The starting design was a nanobody (VHH) of 119 residues, modelled with its binding loops against a mostly helical surface of the YjcQ protein from Lysinibacillus. All structures and binding outcomes here were computed, and none was checked by experiment.

Target sequence: MNKETIEKRKDLRMHLLIHLYEHYFKNKDKARYLRMKTEDIIADSETELAYKYLVDKGFVKNQSTSSITTLIITVDGIDFLESHILN

Starting nanobody: QVQLAETGGGLVQPGGARTLSCAASESISDLLAMGWYRQAPGKPRELVAEILSTGFQMYGDSLKGRFTISRDNAANTVNLQMNNLAPEDTALYYCNAVKGRGGRLPFYWGQGTQVTVSS

Modelled complex:
């Protein structure tokens, strides 16, 4: 495991979290959950691991069936982004 | 820094199709993400589509199926295929790129290309 791989994983996590942040604040008339096909997430192991990391960290909540995964940023995820990333 | 150049805009009839292309000054394989946003007059900018370095794709609400993003590594472009265009799709379309920097995610923008769907 080299530093480049570690940095790529960190960047991926933060980019996915930022996407959920933007979705959360732009969907005032719809559910704030992001809905995706579960197969799209699990098709790529790095993407799947990045979401699992964010859920385990408490920054994202998810619900998954065999076909649909829903994702939402938590208050802790919002606070983290606004304090450390989005300044 | 990353320079982005959009092509493919113009006037389209309702129900028509159009492909937008975005060329990057760096190899697109070195970028975390590339994609497209749009802004219509009087509306906030919104995500259209984005493709990550992993191949993972994200789309704006209700655009998946009509709009498809893809990478062309040989041409070093990211392309947006837009089908069944309607007047509501009229907007300035911006190419966007994200370059990771160890927890910092600088965003780069093109100047935009206008797509106008005549009614």
């Amino acid at each position: 495991m080299n530093k480049e791989t570690i940095e790529k994983r960190k960047d991926l996590r933060m980019h996915l979290l930022i996407h959920l942040y933007e979705h959360y604040f732009k969907n005032k008339d719809k559910a704030r959950y992001l809905r995706m096909k579960t197969e799209d997430i699990i098709a790529d192991s790095e993407t799947e691991l990045a979401y699992k990391y964010l859920v385990d960290k408490g920054f994202v909540k998810n619900q998954s069936t065999s076909s649909i995964t829903t994702l939402i940023i938590t208050v802790d995820g919002i606070d983290f982004l606004e304090s450390h990333i989005l300044n | 820094q990353v320079q982005l150049a959009e092509t493919g805009g113009g006037l389209v009839q309702p129900g028509g199709a159009r492909t937008l292309s975005c060329a990057a000054s760096e190899s697109i394989s070195d970028l975390l993400a590339m994609g497209w946003y749009r802004q219509a007059p009087g509306k906030p900018r919104e995500l259209v589509a984005e493709i990550l370095s992993t191949g993972f794709q994200m789309y704006g609400d209700s655009l998946k199926g009509r709009f498809t993003i893809s990478r062309d590594n040989a041409a070093n472009t990211v392309n947006l295929q837009m089908n069944n265009l309607a007047p509501e799709d009229t907007a300035l379309y911006y190419c966007n790129a994200v370059k990771g920097r160890g927890g910092r995610l600088p965003f780069y923008w093109g100047q935009g290309t206008q797509v106008t769907v005549s009614s």

Residues are numbered sequentially along each chain, not by an antibody scheme. The binder's Leu32 and Ala33 (CDR1), Glu50 (CDR2), and Val98 and Leu105 (CDR3) gathered around the target's His15, with Glu50 hydrogen bonded to it. The CDR3 backbone at Arg101, Gly102 and Gly103 hydrogen bonded to target Asp11, on the same helix. In CDR2, Thr54 hydrogen bonded to target Thr47, Phe56 lay across a patch around target Met36, and Met58 touched target His19. Framework Lys64 formed a salt bridge with target Asp40.

When p.Phe56Leu was introduced in the first step, the predicted complex was far tighter. The binder's phenylalanine had reached target Met36, Asp40, Ile41, Thr47 and Tyr51, whereas leucine kept just Met36 and Asp40. Binder Ala33 and Val98 also lost contact with target His15. Lost contacts do not explain a gain, though a smaller hydrophobic side chain may have fitted with less strain. This design became the reference.

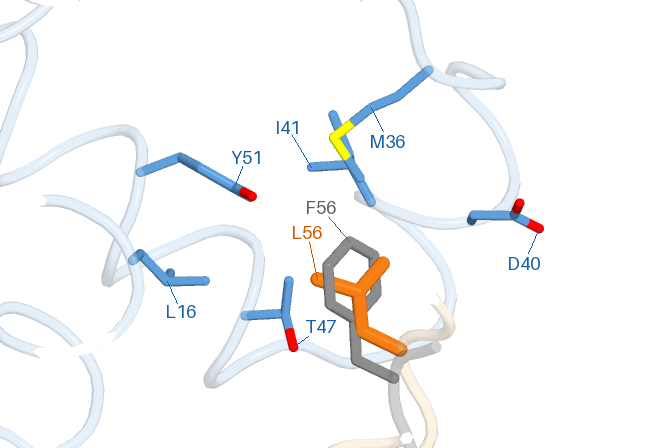
Close-up of p.Phe56Leu near target Met36, Asp40 and Tyr51, with the old side chain gray, the new one orange and target residues blue. In every panel, a dashed line is a polar contact in that particular model; the description keeps to bonds found in a majority of the models.

The p.Leu56His form was predicted to grip the target less tightly. Histidine hydrogen bonded to the backbone of target Asp40 and touched Thr47, but gave up Met36. Elsewhere, binder Lys64 bridged to Asp40 and Val98 regained target His15, while binder Leu52 lost its contact with His15. The polar gains apparently did not repay the lost nonpolar packing, and Leu56 stayed.

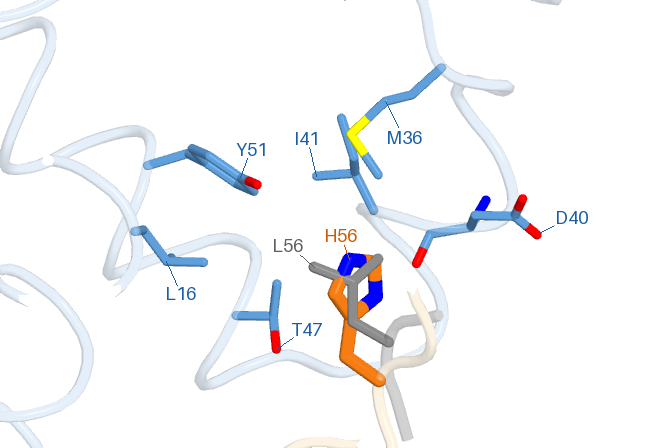
Close-up of p.Leu56His with target Met36, Asp40 and Thr47.

The model said that p.Arg101Lys, in CDR3, weakened the interface. Both residues were positively charged and both hydrogen bonded to target Asp11 through the backbone, so the contacts offered no explanation. The reference was unchanged.

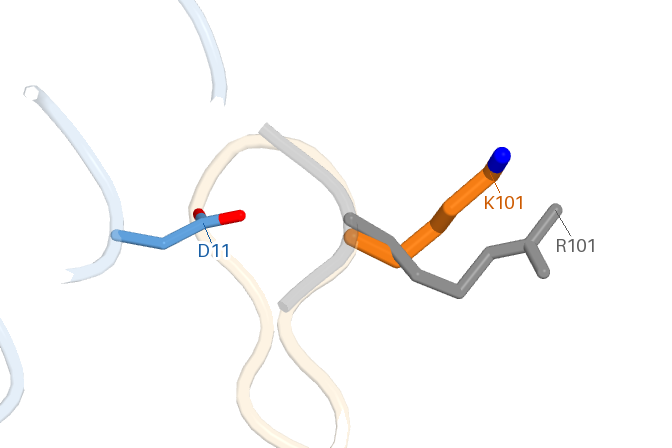
Close-up of p.Arg101Lys with target Asp11.

Given p.Leu52Lys/p.Arg101Ile/p.Gly103Leu, the binder was expected to bind far worse, and it could not be placed reliably. Leu52 had rested against target His15, while positions 101 and 103 had offered their backbone to Asp11. A charge beside the histidine or added bulk in the loop could have been responsible, but the effects could not be separated.

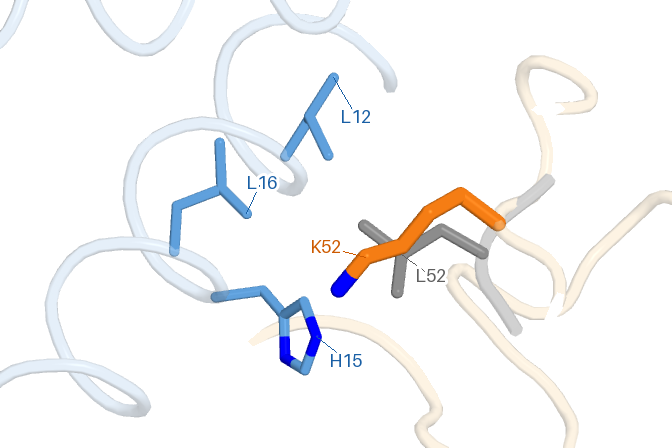
Close-up of p.Leu52Lys with target Leu12, His15 and Leu16.

Introduced into the reference, p.Leu56Arg produced a large loss in predicted binding and left the pose uncertain. Leucine had lain against target Met36 and Asp40. Although arginine could in principle pair with the aspartate, the site seemed to prefer a compact nonpolar group, in line with the phenylalanine and histidine results.

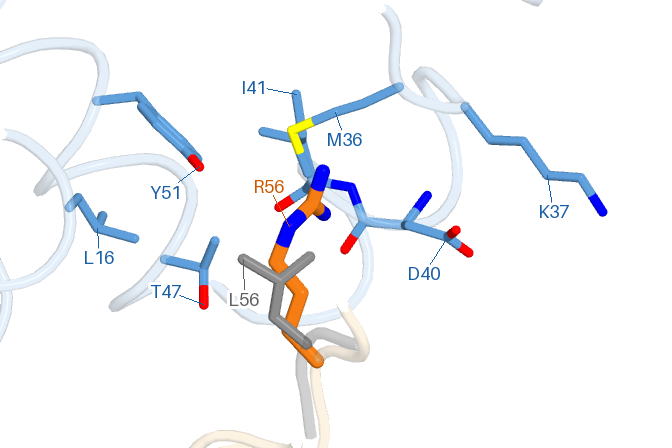
Close-up of p.Leu56Arg, laid onto the earlier pose, with target Met36, Lys37 and Asp40.

With p.Leu32Lys/p.Arg104Asp/p.Leu105Ile, the modelled complex was far weaker and had no dependable arrangement. Binder Leu32 had covered target Asp11, Leu12 and His15, Leu105 had covered Asp11, Met14 and His15, and Arg104 had only grazed Asp11. The step disturbed both leucines and put a negative charge near that aspartate, any of which may have hurt.

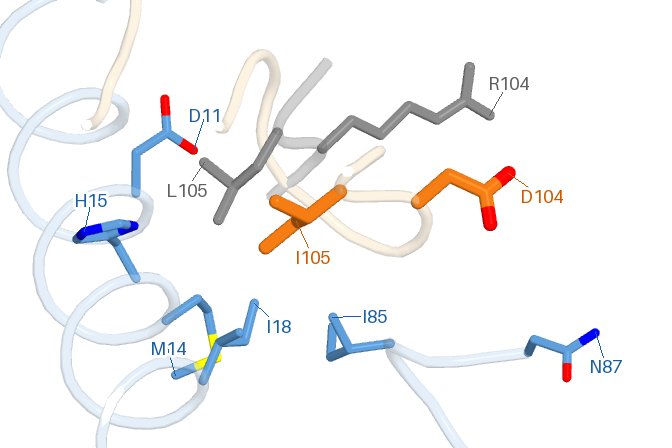
Close-up of p.Arg104Asp and p.Leu105Ile with target Asp11, Met14, His15 and Ile18.

The p.Ala33Tyr form was predicted to hold the target far less tightly, and no convincing pose emerged. This CDR1 alanine had only brushed target His15, but a light contact need not mean spare room. A tyrosine ring probably could not fit among the binder residues already surrounding the histidine.

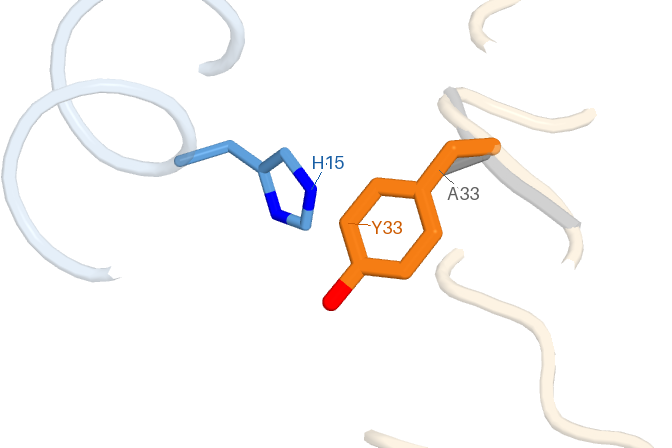
Close-up of p.Ala33Tyr, laid onto the earlier pose, with target His15.

According to the model, p.Thr54Ile/p.Gly100Ala/p.Pro106Gly greatly weakened the interface, leaving the binder's placement unresolved. Thr54 had touched target Asp44 and hydrogen bonded to Thr47, a bond that an isoleucine side chain cannot make. Binder Gly100 had skimmed target Asp11 and Pro106 had no stable contact, but replacing them might have reshaped CDR3. No single cause was isolated.

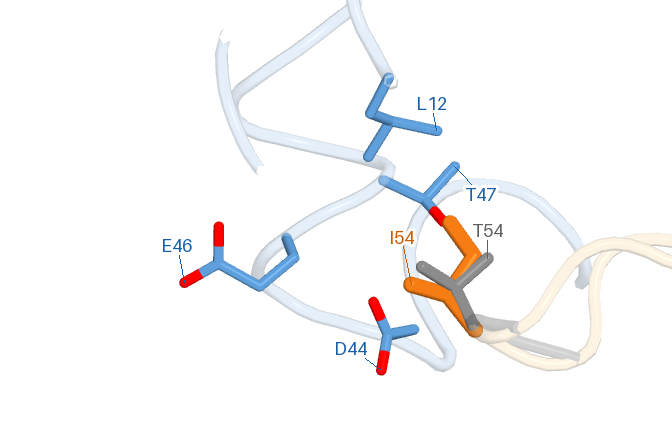
Close-up of p.Thr54Ile, laid onto the earlier pose, with target Leu12, Asp44 and Thr47.

A binder carrying p.Leu32Phe/p.Leu52Pro/p.Thr54Val was likewise expected to bind far worse, with no trustworthy pose. Both leucines had bordered target His15, and Thr54 had bonded to target Thr47. The step added bulk to CDR1, constrained the CDR2 backbone and removed a hydroxyl all at once, so the blame could not be assigned.

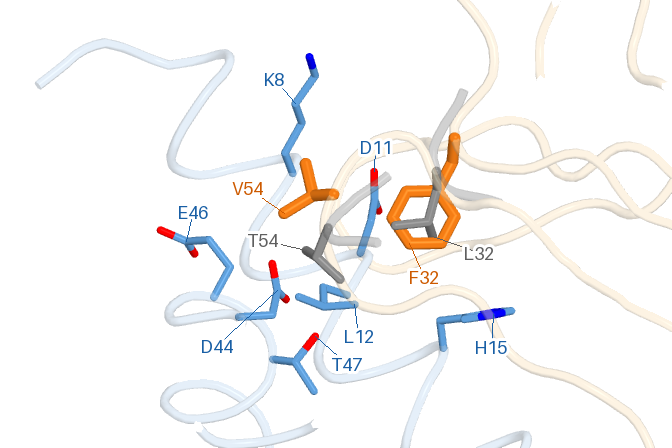
Close-up of p.Leu32Phe and p.Thr54Val with target Asp11, Leu12, His15, Asp44 and Thr47.

Placed in the reference, p.Gly100Asn caused a large drop in computed binding. The binder's glycine had sat at the edge of target Asp11, whereas asparagine touched and hydrogen bonded to His19 in a different pose. The new bond thus came with the loss of the original arrangement, which may have had no room for a side chain here.

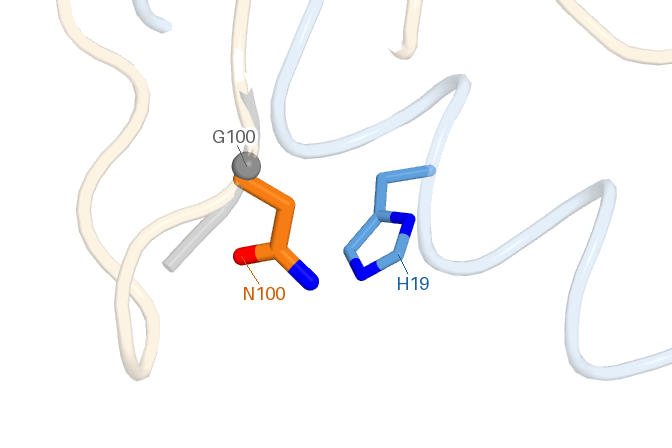
Close-up of p.Gly100Asn with target His19, the old binder laid onto the new pose.

When p.Gly100His was introduced, the predicted complex was again far weaker, this time without a settled pose. Together with the asparagine result, this suggested that the binder needed glycine's small size or backbone freedom just before the stretch that held target Asp11.

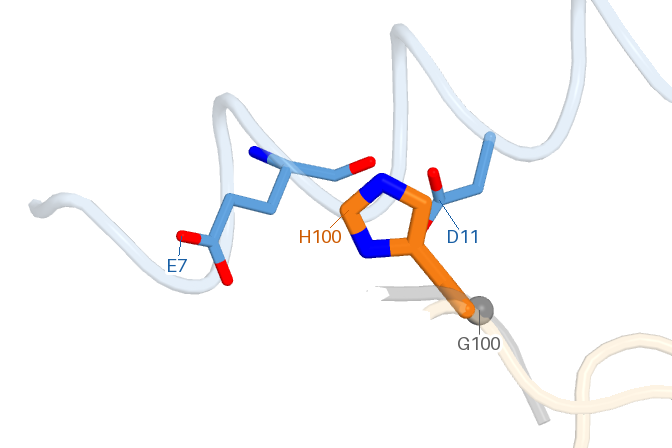
Close-up of p.Gly100His, laid onto the earlier pose, with target Glu7 and Asp11.

The p.Thr54Arg form had a far looser predicted grip. The pose shifted, and arginine lay against target Glu22 instead of threonine's partners, Asp44 and Thr47. Binder Val98 picked up target His15, but the long charged side chain appeared unable to stand in for a short hydrogen-bonding one.

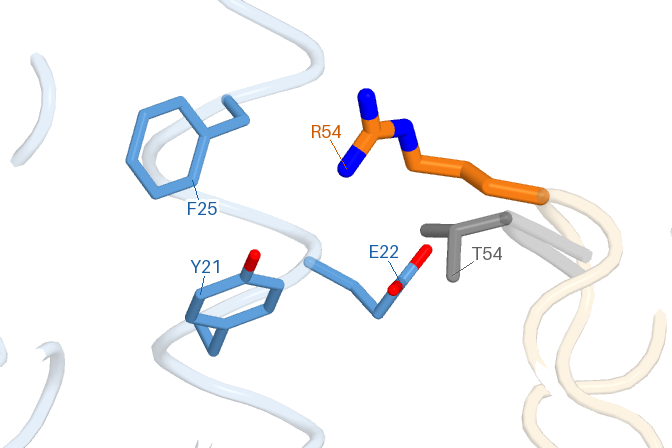
Close-up of p.Thr54Arg with target Tyr21, Glu22 and Phe25, the old binder laid onto the new pose.

The model indicated that p.Met58Phe strengthened the interface. The binder's methionine had touched only target His19, and phenylalanine kept that contact while adding Leu16 and Met36. The rigid ring plausibly filled a largely hydrophobic space between the target's helix and the strand bearing Met36. This design, with Leu56 and Phe58, became the reference.

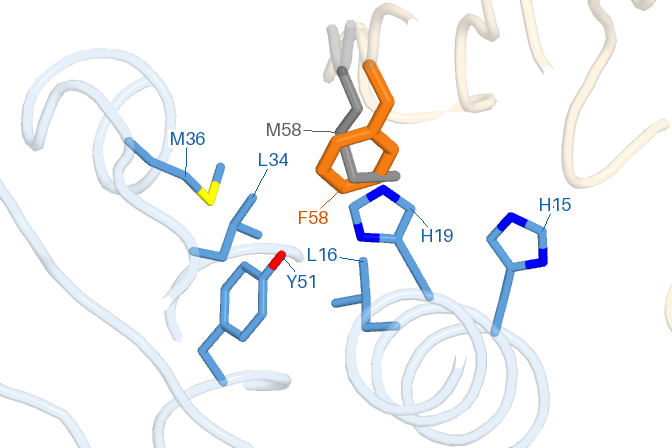
Close-up of p.Met58Phe with target Leu16, His19 and Met36.

With p.Leu52Phe, the binder was expected to bind far worse. Leucine had met target His15, while phenylalanine also reached Leu12 and Leu16, and binder Val98 and Phe107 gained contact with His15. The added contacts did not account for the loss, although the ring may have crowded the helix. Leu52 was retained.

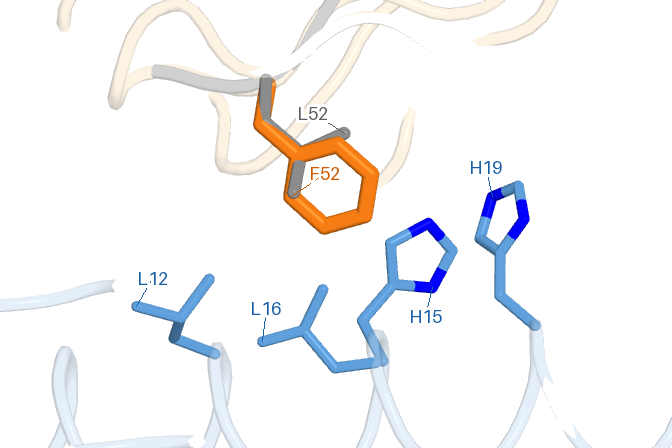
Close-up of p.Leu52Phe with target Leu12, His15 and Leu16.

Introduced into the reference, p.Leu32Pro/p.Leu56Phe/p.Gly102Ala produced a large predicted loss, and the binder found no clear seat. The step removed Leu32 from target Asp11, Leu12 and His15, restored the less favored ring beside Met36 and Asp40, and added a methyl group where the backbone bonded to Asp11. Each could have contributed.

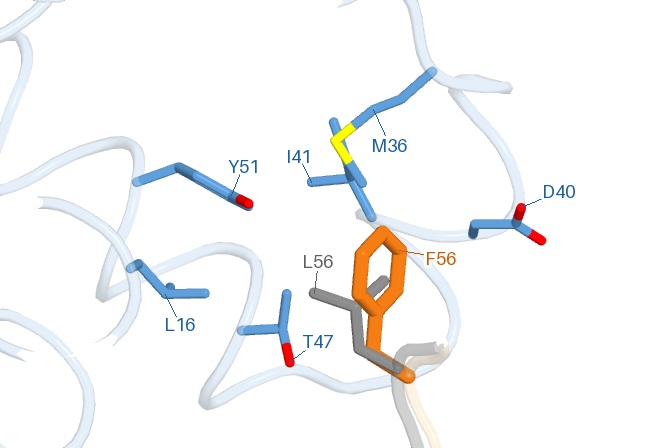
Close-up of p.Leu56Phe, laid onto the earlier pose, with target Met36, Asp40 and Tyr51.

When p.Glu50Asp was introduced, the computed complex was far weaker. Aspartate kept the hydrogen bond to target His15 and also touched and bonded to His19, while binder Ala33 regained His15. These contacts left the result unexplained, though the shorter side chain may have reached its partners only with poorer geometry.

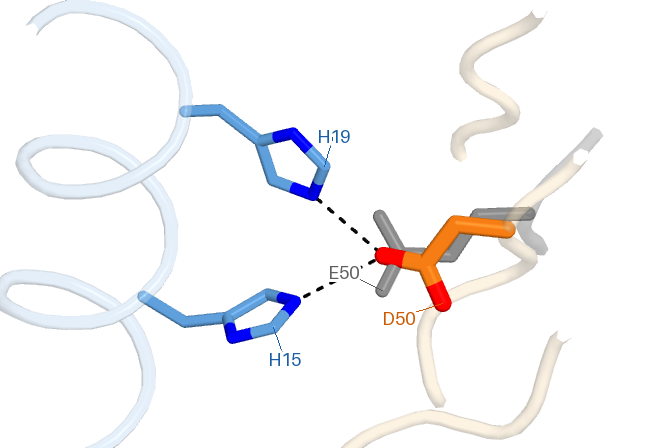
Close-up of p.Glu50Asp with target His15 and His19.

The p.Thr54Ser form was predicted to grip far less tightly. In this reference, threonine nestled against target Leu12 and Asp44 and hydrogen bonded to Thr47. Serine made only faint contact with Asp44 and Thr47, though binder Val98 gained target His15. A hydroxyl alone was apparently insufficient, and threonine's methyl group probably both filled space and oriented the bond.

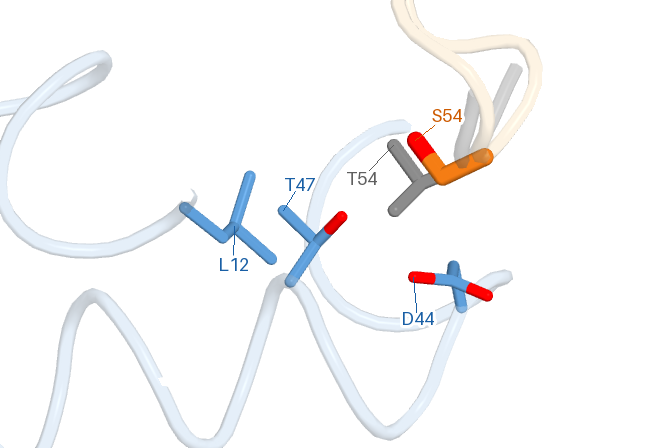
Close-up of p.Thr54Ser with target Leu12, Asp44 and Thr47.

The model said that p.Gln57Glu/p.Arg101Ser/p.Pro106Ser strengthened the interface. Binder positions 57 (CDR2) and 106 (CDR3) had no stable target contact before or after, and Ser101 kept the backbone bond to Asp11. Binder Ala33 and Val98 both closed onto target His15, hinting at an indirect adjustment of the loops. No one replacement could be credited, and all three entered the reference.

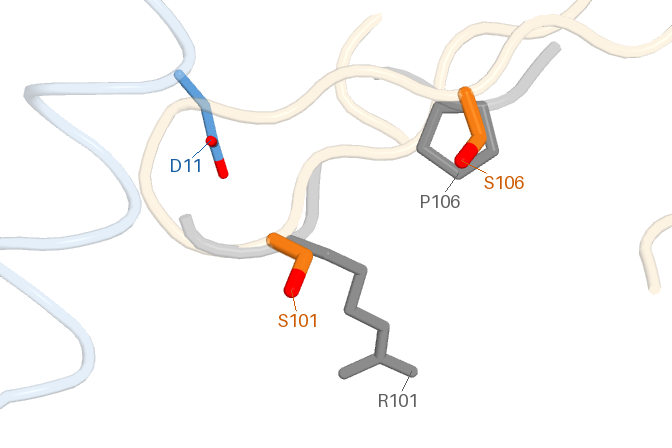
Close-up of p.Arg101Ser and p.Pro106Ser with target Asp11.

Given p.Leu105Ile, the binder was expected to bind worse. Isoleucine kept target Asp11 and Met14 but traded His15 for Ile18, and binder Ala33 also lost His15. Branching closer to the backbone seemed to loosen the enclosure of that histidine, so Leu105 stayed.

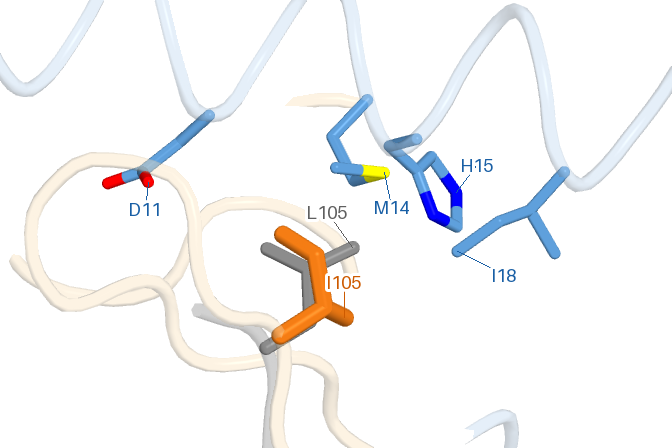
Close-up of p.Leu105Ile with target Asp11, Met14, His15 and Ile18.

The best design overall carried p.Phe56Leu/p.Gln57Glu/p.Met58Phe/p.Arg101Ser/p.Pro106Ser. It had a confidently modelled interface and was predicted to bind far better than the starting nanobody.

Final nanobody: QVQLAETGGGLVQPGGARTLSCAASESISDLLAMGWYRQAPGKPRELVAEILSTGLEFYGDSLKGRFTISRDNAANTVNLQMNNLAPEDTALYYCNAVKGSGGRLSFYWGQGTQVTVSS

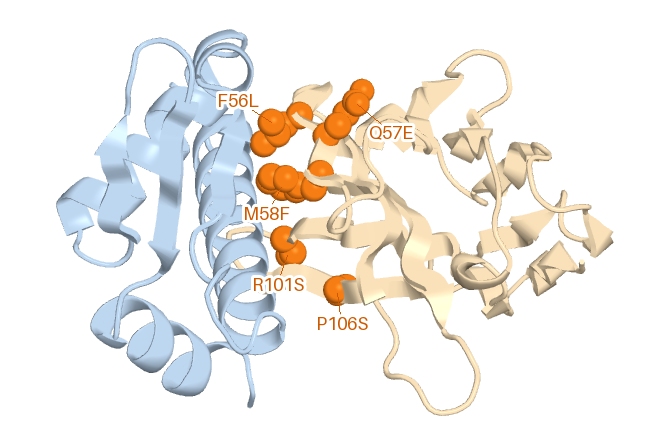
The whole final complex, with the target pale blue, the binder pale orange and side chains that differ from the start as orange spheres.

For this target, the predictions favored a binder that enclosed His15 with small or medium aliphatic side chains, here Leu32, Ala33, Leu52, Val98 and Leu105, and hydrogen bonded to it through Glu50. Target Asp11 was held by the backbone of binder residues 101 to 103, with glycine preferred at 100 and no need for a positive charge at 101. The site formed by target Leu12, Asp44 and Thr47 suited threonine at binder position 54. Around target Met36, the preference was for leucine at binder position 56 and phenylalanine at 58, where the ring also reached target Leu16 and His19.

The predictions argued against aromatic rings at binder positions 33 and 52, aromatic or charged side chains at 56, and added bulk at 100. Even the conservative replacements p.Glu50Asp, p.Thr54Ser and p.Leu105Ile were unfavorable. Extra contacts or hydrogen bonds were a poor guide on their own, and the favored designs kept the original pose with side chains sized to each site.